# Heavy- and light-chain replacements on an antibody against bS6

The target is bS6, a protein of the small subunit of the bacterial ribosome. The site combines a helix running from E16 to E31, a strand from K35 to D41, and more distant residues such as D107. It offers acidic side chains (E16, E23, E31, D41) beside nonpolar ones (P19, I22, I36, L39).

The binder is an antibody Fv, numbered sequentially along each chain. Every structure and outcome here is computed, not measured, and any predicted effect on binding may be mistaken.

Target sequence: MRHYEIVFMVHPDQSEQVPGMIERYTGAITEANGKIHRLEDWGRRQLAYPIQDLHKAHYVLMNVEAPAETIEELETAFRFNDAVLRNMVMRTKGAITEASPMAKAKDERDSRRGPAGDRSYDEANAEEIAE

Starting binder: VH: QVQLQQSDAELVKPGASVKISCKASGYKSKFHFFHWVKQKPEQGLEWIGYIISGNRFNKYNEKFKGKATLTADKSSSTAYMQLNSLTSEDSAVYFCKMQMFIYWGQGTTLTVSS VL: DIVMTQSQKFMSTSLGNRVSVTCKASQNRGVYIAWFQQKPGQSPKTLIYSEPKRASGVPDRFTGSGSGTDFTLTINNVQSEDLAEYFCQQQSLTPWTFGGGTKLEIK

In the starting model, heavy-chain F31 and F33 cover nonpolar parts of the helix and strand, and heavy-chain H35 and Q99 hydrogen-bond to E23. Heavy-chain K59 and R56 pair with E16 and D107. Light-chain T94 and W96 sit over E16, P19 and G20. This design is the first baseline.

## 1. Heavy-chain F57Y and M100Y

In the baseline, F57 packs against target E40 and D41, while M100 lies against G27, T30 and E31. What would you expect F57Y with M100Y to do to the strength of binding, if anything?

Result: Probably weaken it, and by a large predicted margin; the baseline stays. The mutant gives no reliable pose, so there are no new contacts to read. One possible reason is that a bulky, rigid ring fits poorly where flexible methionine sat, but the pair does not separate the two replacements.

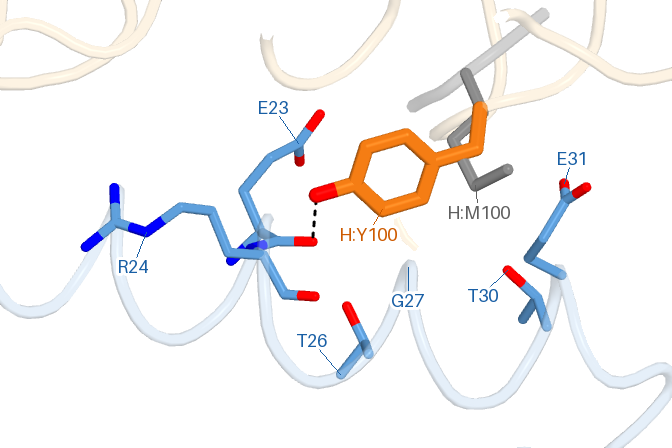
Heavy-chain M100Y near target E23, R24, T26, G27, T30 and E31, with the old side chain gray, the new one orange and the target's residues blue. The close-ups each come from a single predicted structure, whose polar contacts are dashed; the text counts only contacts that most of the models share.

## 2. Heavy-chain N58T and Q99L

N58 has no lasting target contact. Q99 hydrogen-bonds through its side chain to the backbone of E23 and also to T26, and packs against both. Does N58T with Q99L reduce the binder's affinity for the target?

Result: Yes, the model predicts a plain reduction, and the baseline is kept. L99 still packs on E23, but its hydrogen bonds are gone, and T58 remains without a contact. The pose shifts, with small gains and losses elsewhere. Leucine cannot replace glutamine's polar contacts, which probably contributes.

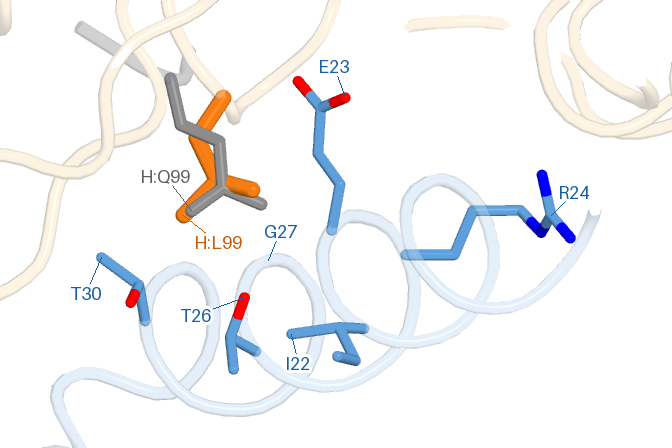
Heavy-chain Q99L near target I22, E23, R24, T26, G27 and T30.

## 3. Heavy-chain S29N and F31I

S29 has only marginal contact with I36. F31 packs on T26, I36 and L39. Would S29N with F31I be considered an affinity-maturing change?

Result: Yes, it is predicted to mature affinity, and this mutant becomes the baseline. N29 now packs on K35 and hydrogen-bonds through its side chain to the backbone of I36. I31 keeps I36 and L39 but gives up T26. Asparagine's longer polar side chain plausibly helps at the strand, though the two replacements are not tested apart.

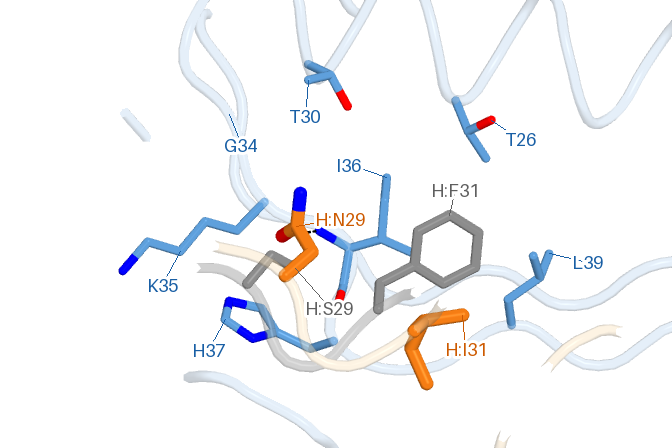
Heavy-chain F31I and S29N near target T26, T30, G34, K35, I36, H37 and L39.

## 4. Light-chain T94K and W96Y

T94 hydrogen-bonds to E16, partly backbone to backbone, and packs on P19. W96 packs on P19 and E23. True or false: T94K with W96Y would cost the binder some of its binding to the target.

Result: True; a large loss is predicted, and the baseline stands. No trustworthy pose emerges. Lysine's charge might seem suited to E16, but its long chain may not fit where compact threonine sits. W96Y could equally be responsible.

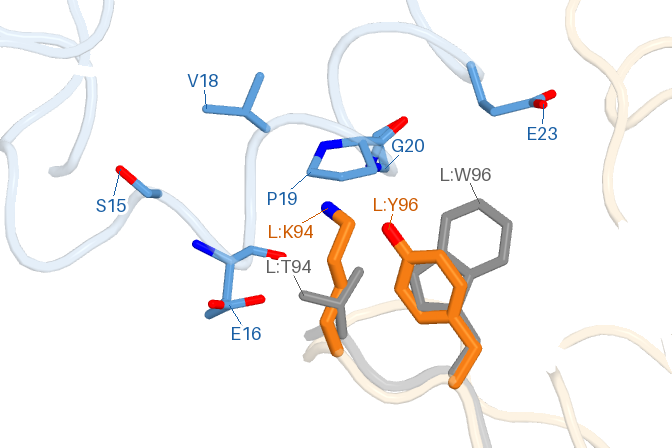
Light-chain W96Y and T94K, with the mutant laid onto the earlier design's pose, near target S15, E16, V18, P19, G20 and E23.

## 5. Heavy-chain I31F and Y50F

I31 packs on I36 and L39. Y50 packs on P19 and hydrogen-bonds to D41. What would you expect I31F with Y50F to do to the strength of binding, if anything?

Result: Probably nothing; the prediction is about level, so the baseline keeps I31 and Y50. F31 holds I36 and L39 and adds R38. F50 keeps P19 but loses the bond to D41. The pose shifts, and R56 loses its salt bridge with D107, while K30 gains a hydrogen bond to the backbone of H37. Gains and losses may simply offset each other.

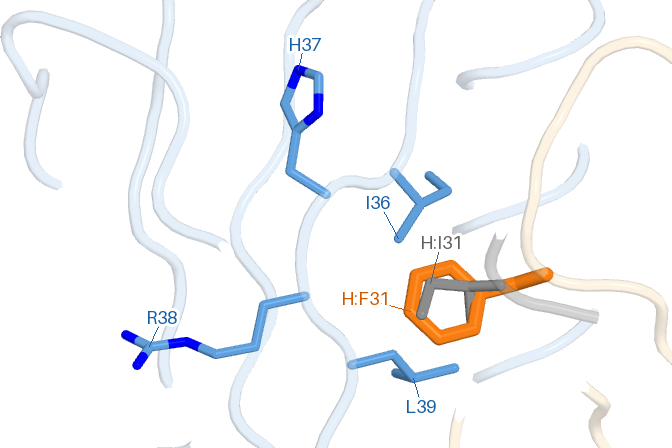
Heavy-chain I31F near target I36, H37, R38 and L39.

## 6. Heavy-chain N29S and F101R

N29 packs on K35 and hydrogen-bonds to the backbone of I36. F101 has no steady target contact. Does N29S with F101R reduce the binder's affinity for the target?

Result: Yes, by a large predicted margin, and the baseline is unchanged. The model settles on no dependable pose. Since the starting design carried S29 and still gave a pose, suspicion leans towards R101, a long charged side chain in place of a nonpolar ring. The pair does not prove it.

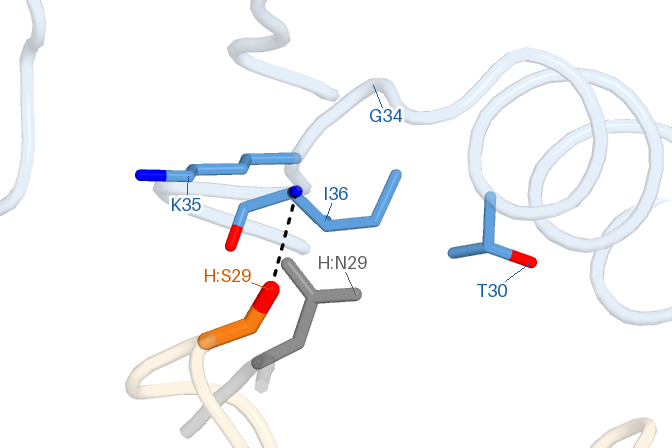
Heavy-chain N29S near target T30, G34, K35 and I36.

## 7. Heavy-chain F33P and H35N

F33 packs on P19, I22 and E23, and H35 hydrogen-bonds to E23. Would F33P with H35N be considered an affinity-maturing change?

Result: No, it is predicted to erode affinity badly, and the baseline remains. Again the pose cannot be trusted. Proline removes the aromatic ring and stiffens the loop, a likely source of trouble, although H35N may share the blame.

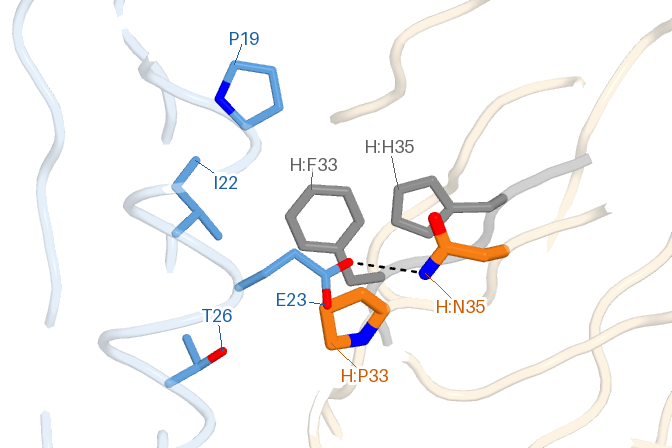
Heavy-chain F33P and H35N near target P19, I22, E23 and T26.

## 8. Light-chain Y32V and T94I

Y32 packs on R24. T94 makes its hydrogen bonds to E16 and packs on P19. True or false: Y32V with T94I would cost the binder some of its binding to the target.

Result: True, a plain loss is predicted, and the baseline holds. V32 still reaches R24 and I94 still packs on P19, but the hydrogen bonds to E16 vanish. So does the salt bridge from heavy-chain K59 to E16, along with contacts from I31 to L39 and F33 to E23. Isoleucine's nonpolar side chain probably suits acidic E16 less well than threonine.

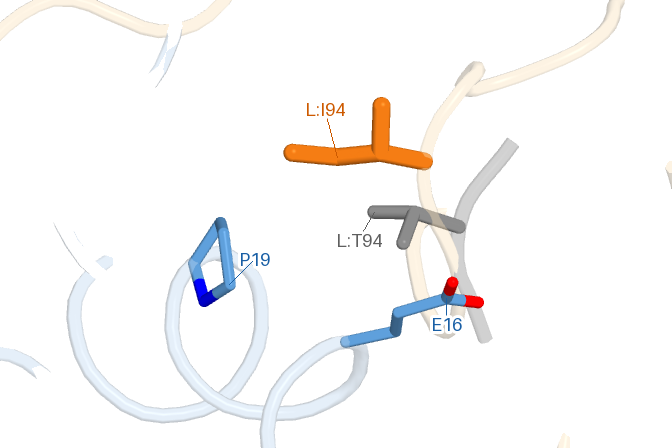
Light-chain T94I near target E16 and P19.

## 9. Heavy-chain H35L and light-chain S50I

Heavy-chain H35 hydrogen-bonds to E23; light-chain S50 only grazes R24. What would you expect H35L with S50I to do to the strength of binding, if anything?

Result: Probably weaken it, with a large predicted drop; the baseline carries on. The mutant has no pose clear enough to interpret. Leucine cannot hydrogen-bond to E23 through its side chain, which may matter, but S50I is not excluded as a cause.

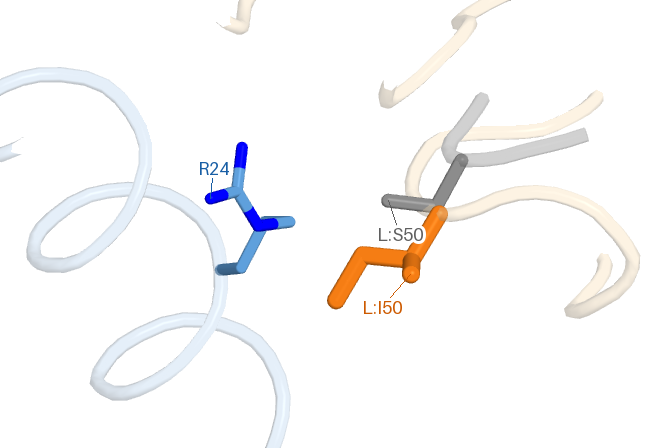
Light-chain S50I near target R24.

## 10. Heavy-chain Y50L and N55K

Y50 packs on P19 and hydrogen-bonds to D41. N55 hydrogen-bonds through its side chain to the backbone of L39 and packs on E40. Does Y50L with N55K reduce the binder's affinity for the target?

Result: No, it is predicted to leave affinity about as it is, and the baseline is retained. L50 has only slight contact with P19, while K55 keeps the bond to L39 but not the packing on E40. Elsewhere, K28 bonds to N33, N29 to T30, and F33 reaches L39. These gains may make up for what is lost.

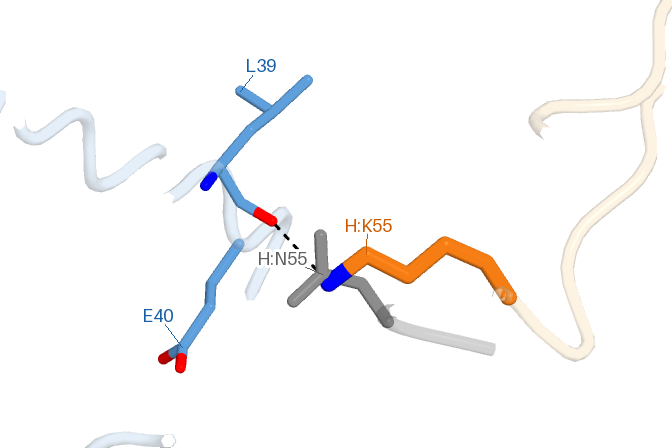
Heavy-chain N55K near target L39 and E40.

## 11. Light-chain L93Y and W96F

L93 packs on E16 and Q17, and W96 on P19 and E23. Would L93Y with W96F be considered an affinity-maturing change?

Result: Yes, it is predicted to mature affinity, and this mutant is the new baseline. Y93 keeps both neighbors and adds a hydrogen bond to Q17. F96 packs on P19 and G20, and heavy-chain F33 now also meets T26 and L39. This comes despite losing the K59 salt bridge and one T94 hydrogen bond, both to E16. Tyrosine's mix of ring and hydroxyl probably suits polar Q17, though W96F may contribute.

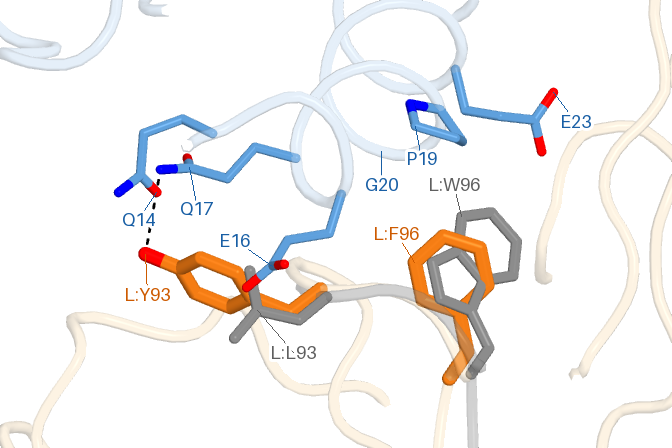
Light-chain L93Y and W96F near target Q14, E16, Q17, P19, G20 and E23.

## 12. Heavy-chain F33Y and M100N

F33 packs on I22, E23, T26 and L39. M100 packs on E23 and hydrogen-bonds to it through its backbone. True or false: F33Y with M100N would cost the binder some of its binding to the target.

Result: True, binding is predicted to fall, and the baseline stays put. Y33 gains a hydrogen bond to the backbone of P19 but loses T26 and L39. N100 keeps both contacts with E23. R56 also loses D107, and light-chain Q91 loses R24. The added hydroxyl may not repay the lost nonpolar contact with L39.

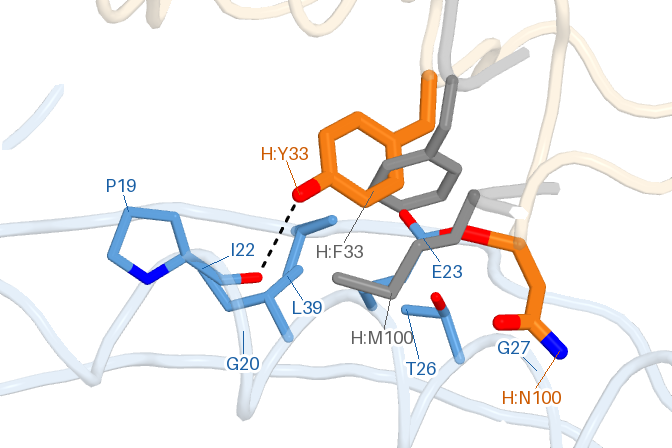
Heavy-chain F33Y and M100N near target P19, G20, I22, E23, T26, G27 and L39.

## 13. Heavy-chain N55A and F57I

In this baseline N55 has no steady target contact, and F57 packs on E40 and D41. What would you expect N55A with F57I to do to the strength of binding, if anything?

Result: Probably strengthen it, according to the prediction, and the mutant becomes the baseline. A55 packs on L39, and I57 packs on L39 and D41. The pose shifts and R56 loses its packing on D107. Two compact nonpolar side chains plausibly suit L39, but their shares cannot be separated.

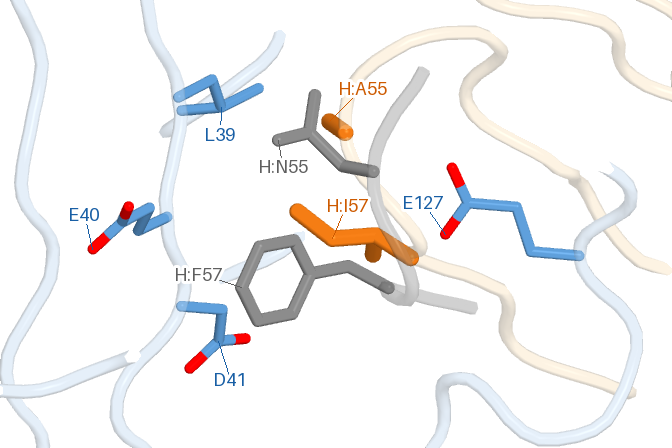
Heavy-chain F57I and N55A near target L39, E40, D41 and E127.

## 14. Heavy-chain M100K and light-chain F96L

M100 packs on E23 and hydrogen-bonds to it through its backbone; F96 packs on P19 and G20. Does M100K with F96L reduce the binder's affinity for the target?

Result: Yes, a large reduction is predicted, and the baseline survives. K100 bonds to T30 instead of E23, and L96 has no steady contact. The pose shifts, and a new salt bridge from light-chain K53 to E31 does not rescue the mutant. Losing the aromatic ring over P19 is a plausible cause, alongside M100K.

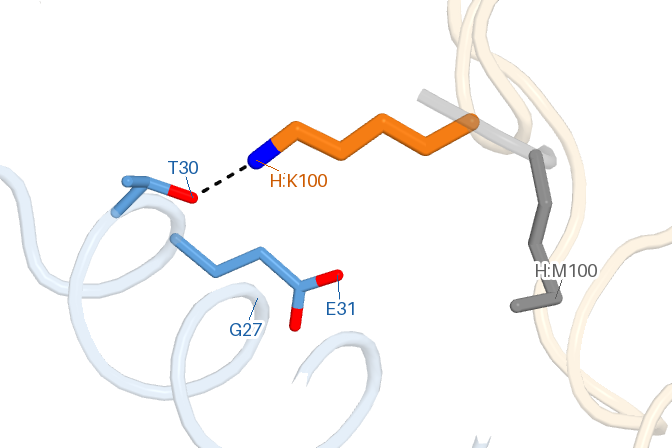
Heavy-chain M100K, with the old binder laid onto the new pose, near target G27, T30 and E31.

## 15. Heavy-chain F101E and light-chain Y32H

F101 now packs on E23 and R24, and Y32 packs on R24. Would F101E with Y32H be considered an affinity-maturing change?

Result: No, predicted affinity stays about flat, so the baseline is not replaced. E101 has no steady contact, but H32 still packs on R24. The pose shifts, K59 packs on P19, and light-chain K53 pairs with E31. Those additions may balance the loss of F101's contacts.

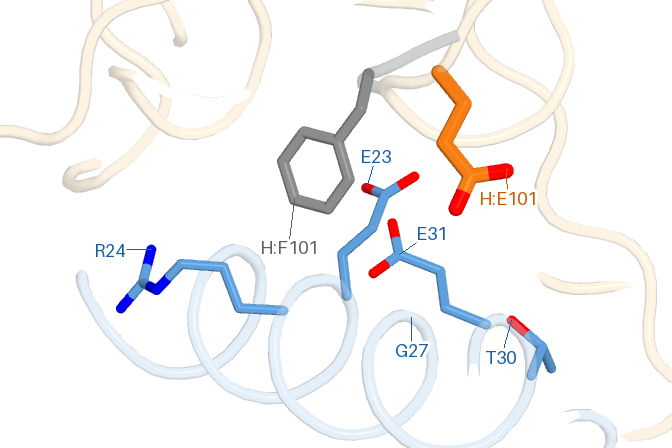
Heavy-chain F101E near target E23, R24, G27, T30 and E31.

## 16. Heavy-chain Y27N and light-chain Y32Q

Y27 lightly brushes T30, and Y32 packs on R24. True or false: Y27N with Y32Q would cost the binder some of its binding to the target.

Result: True, a plain loss is predicted, and the baseline persists. N27 touches nothing steadily, while Q32 still packs on R24. Q99 gains E23, but N29 loses K35. Glutamine lacks the aromatic ring that can sit favorably against a positive charge, one possible reason; Y27N may also count.

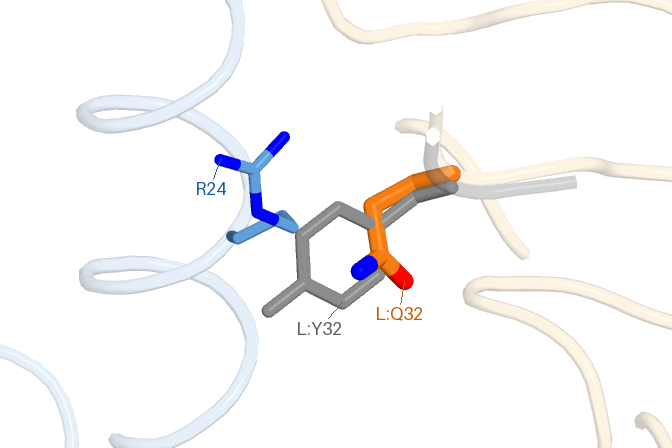
Light-chain Y32Q near target R24.

## 17. Light-chain S50R and T94Y

S50 scarcely meets R24. T94 shares a backbone-to-backbone hydrogen bond with E16 and packs on P19. What would you expect S50R with T94Y to do to the strength of binding, if anything?

Result: Probably weaken it, and the predicted loss is large; the baseline is not displaced. R50 packs on R24, and Y94 keeps the backbone bond but loses P19. The pose shifts. Setting arginine against another arginine brings like charges together, a likely penalty, though T94Y may add to it.

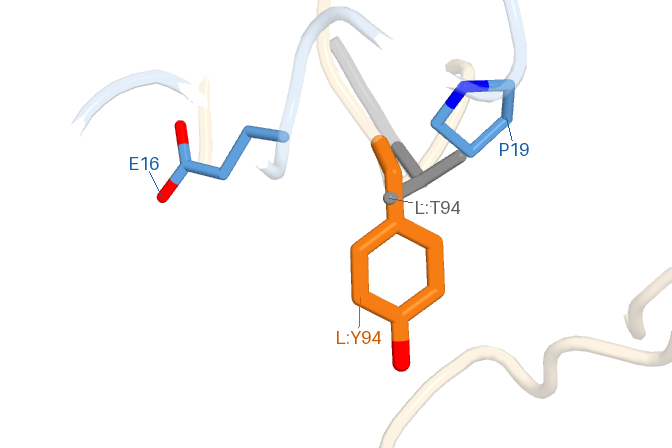
Light-chain T94Y near target E16 and P19.

## The best design

The best design is the mutant from problem 13, which also carries the replacements from problems 3 and 11. It is predicted to bind far better than the starting design.

Final binder: VH: QVQLQQSDAELVKPGASVKISCKASGYKNKIHFFHWVKQKPEQGLEWIGYIISGARINKYNEKFKGKATLTADKSSSTAYMQLNSLTSEDSAVYFCKMQMFIYWGQGTTLTVSS VL: DIVMTQSQKFMSTSLGNRVSVTCKASQNRGVYIAWFQQKPGQSPKTLIYSEPKRASGVPDRFTGSGSGTDFTLTINNVQSEDLAEYFCQQQSYTPFTFGGGTKLEIK

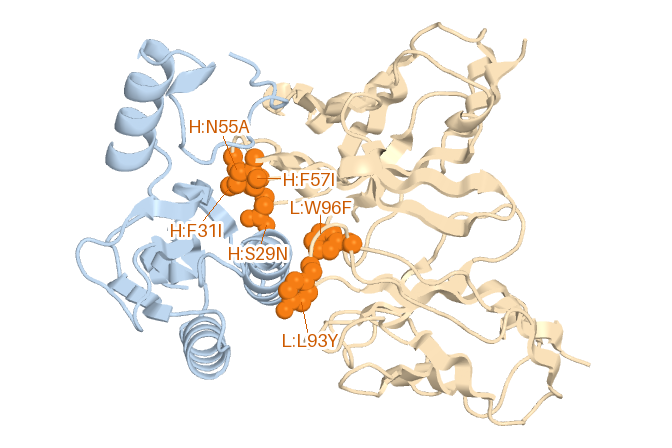
The whole final complex, with the target pale blue, the binder pale orange, and the side chains that differ from the start shown as orange spheres.

## What this target wants from a binder

The predictions favor a nonpolar heavy-chain surface over the helix and strand. F33 is central, covering I22, T26 and L39; proline and tyrosine there both came in losing pairs. Position 31 accepts isoleucine or phenylalanine against I36. A55 and I57 suit L39 as a pair, while position 50 looks tolerant, since phenylalanine and leucine came in pairs that changed little.

Polar contacts matter around that core. N29 reaches the strand's backbone, H35 and Q99 are best left alone near E23, and R56 answers the acidic D107 and E127. M100 also looks worth keeping: tyrosine, asparagine and lysine all came in losing pairs.

On the light chain, the predictions favor Y93 beside Q17, compact T94 between E16 and P19, and aromatic F96 over P19 and G20. Lysine, isoleucine and tyrosine at 94 all accompanied losses. At position 32, an aromatic side chain appears to suit R24: histidine held level in its pair, while valine and glutamine came with losses.

Avoid placing more positive charge beside R24, and be wary of bulk at light-chain position 50. Because every replacement was tested in a pair, each of these lessons remains a lead to test singly.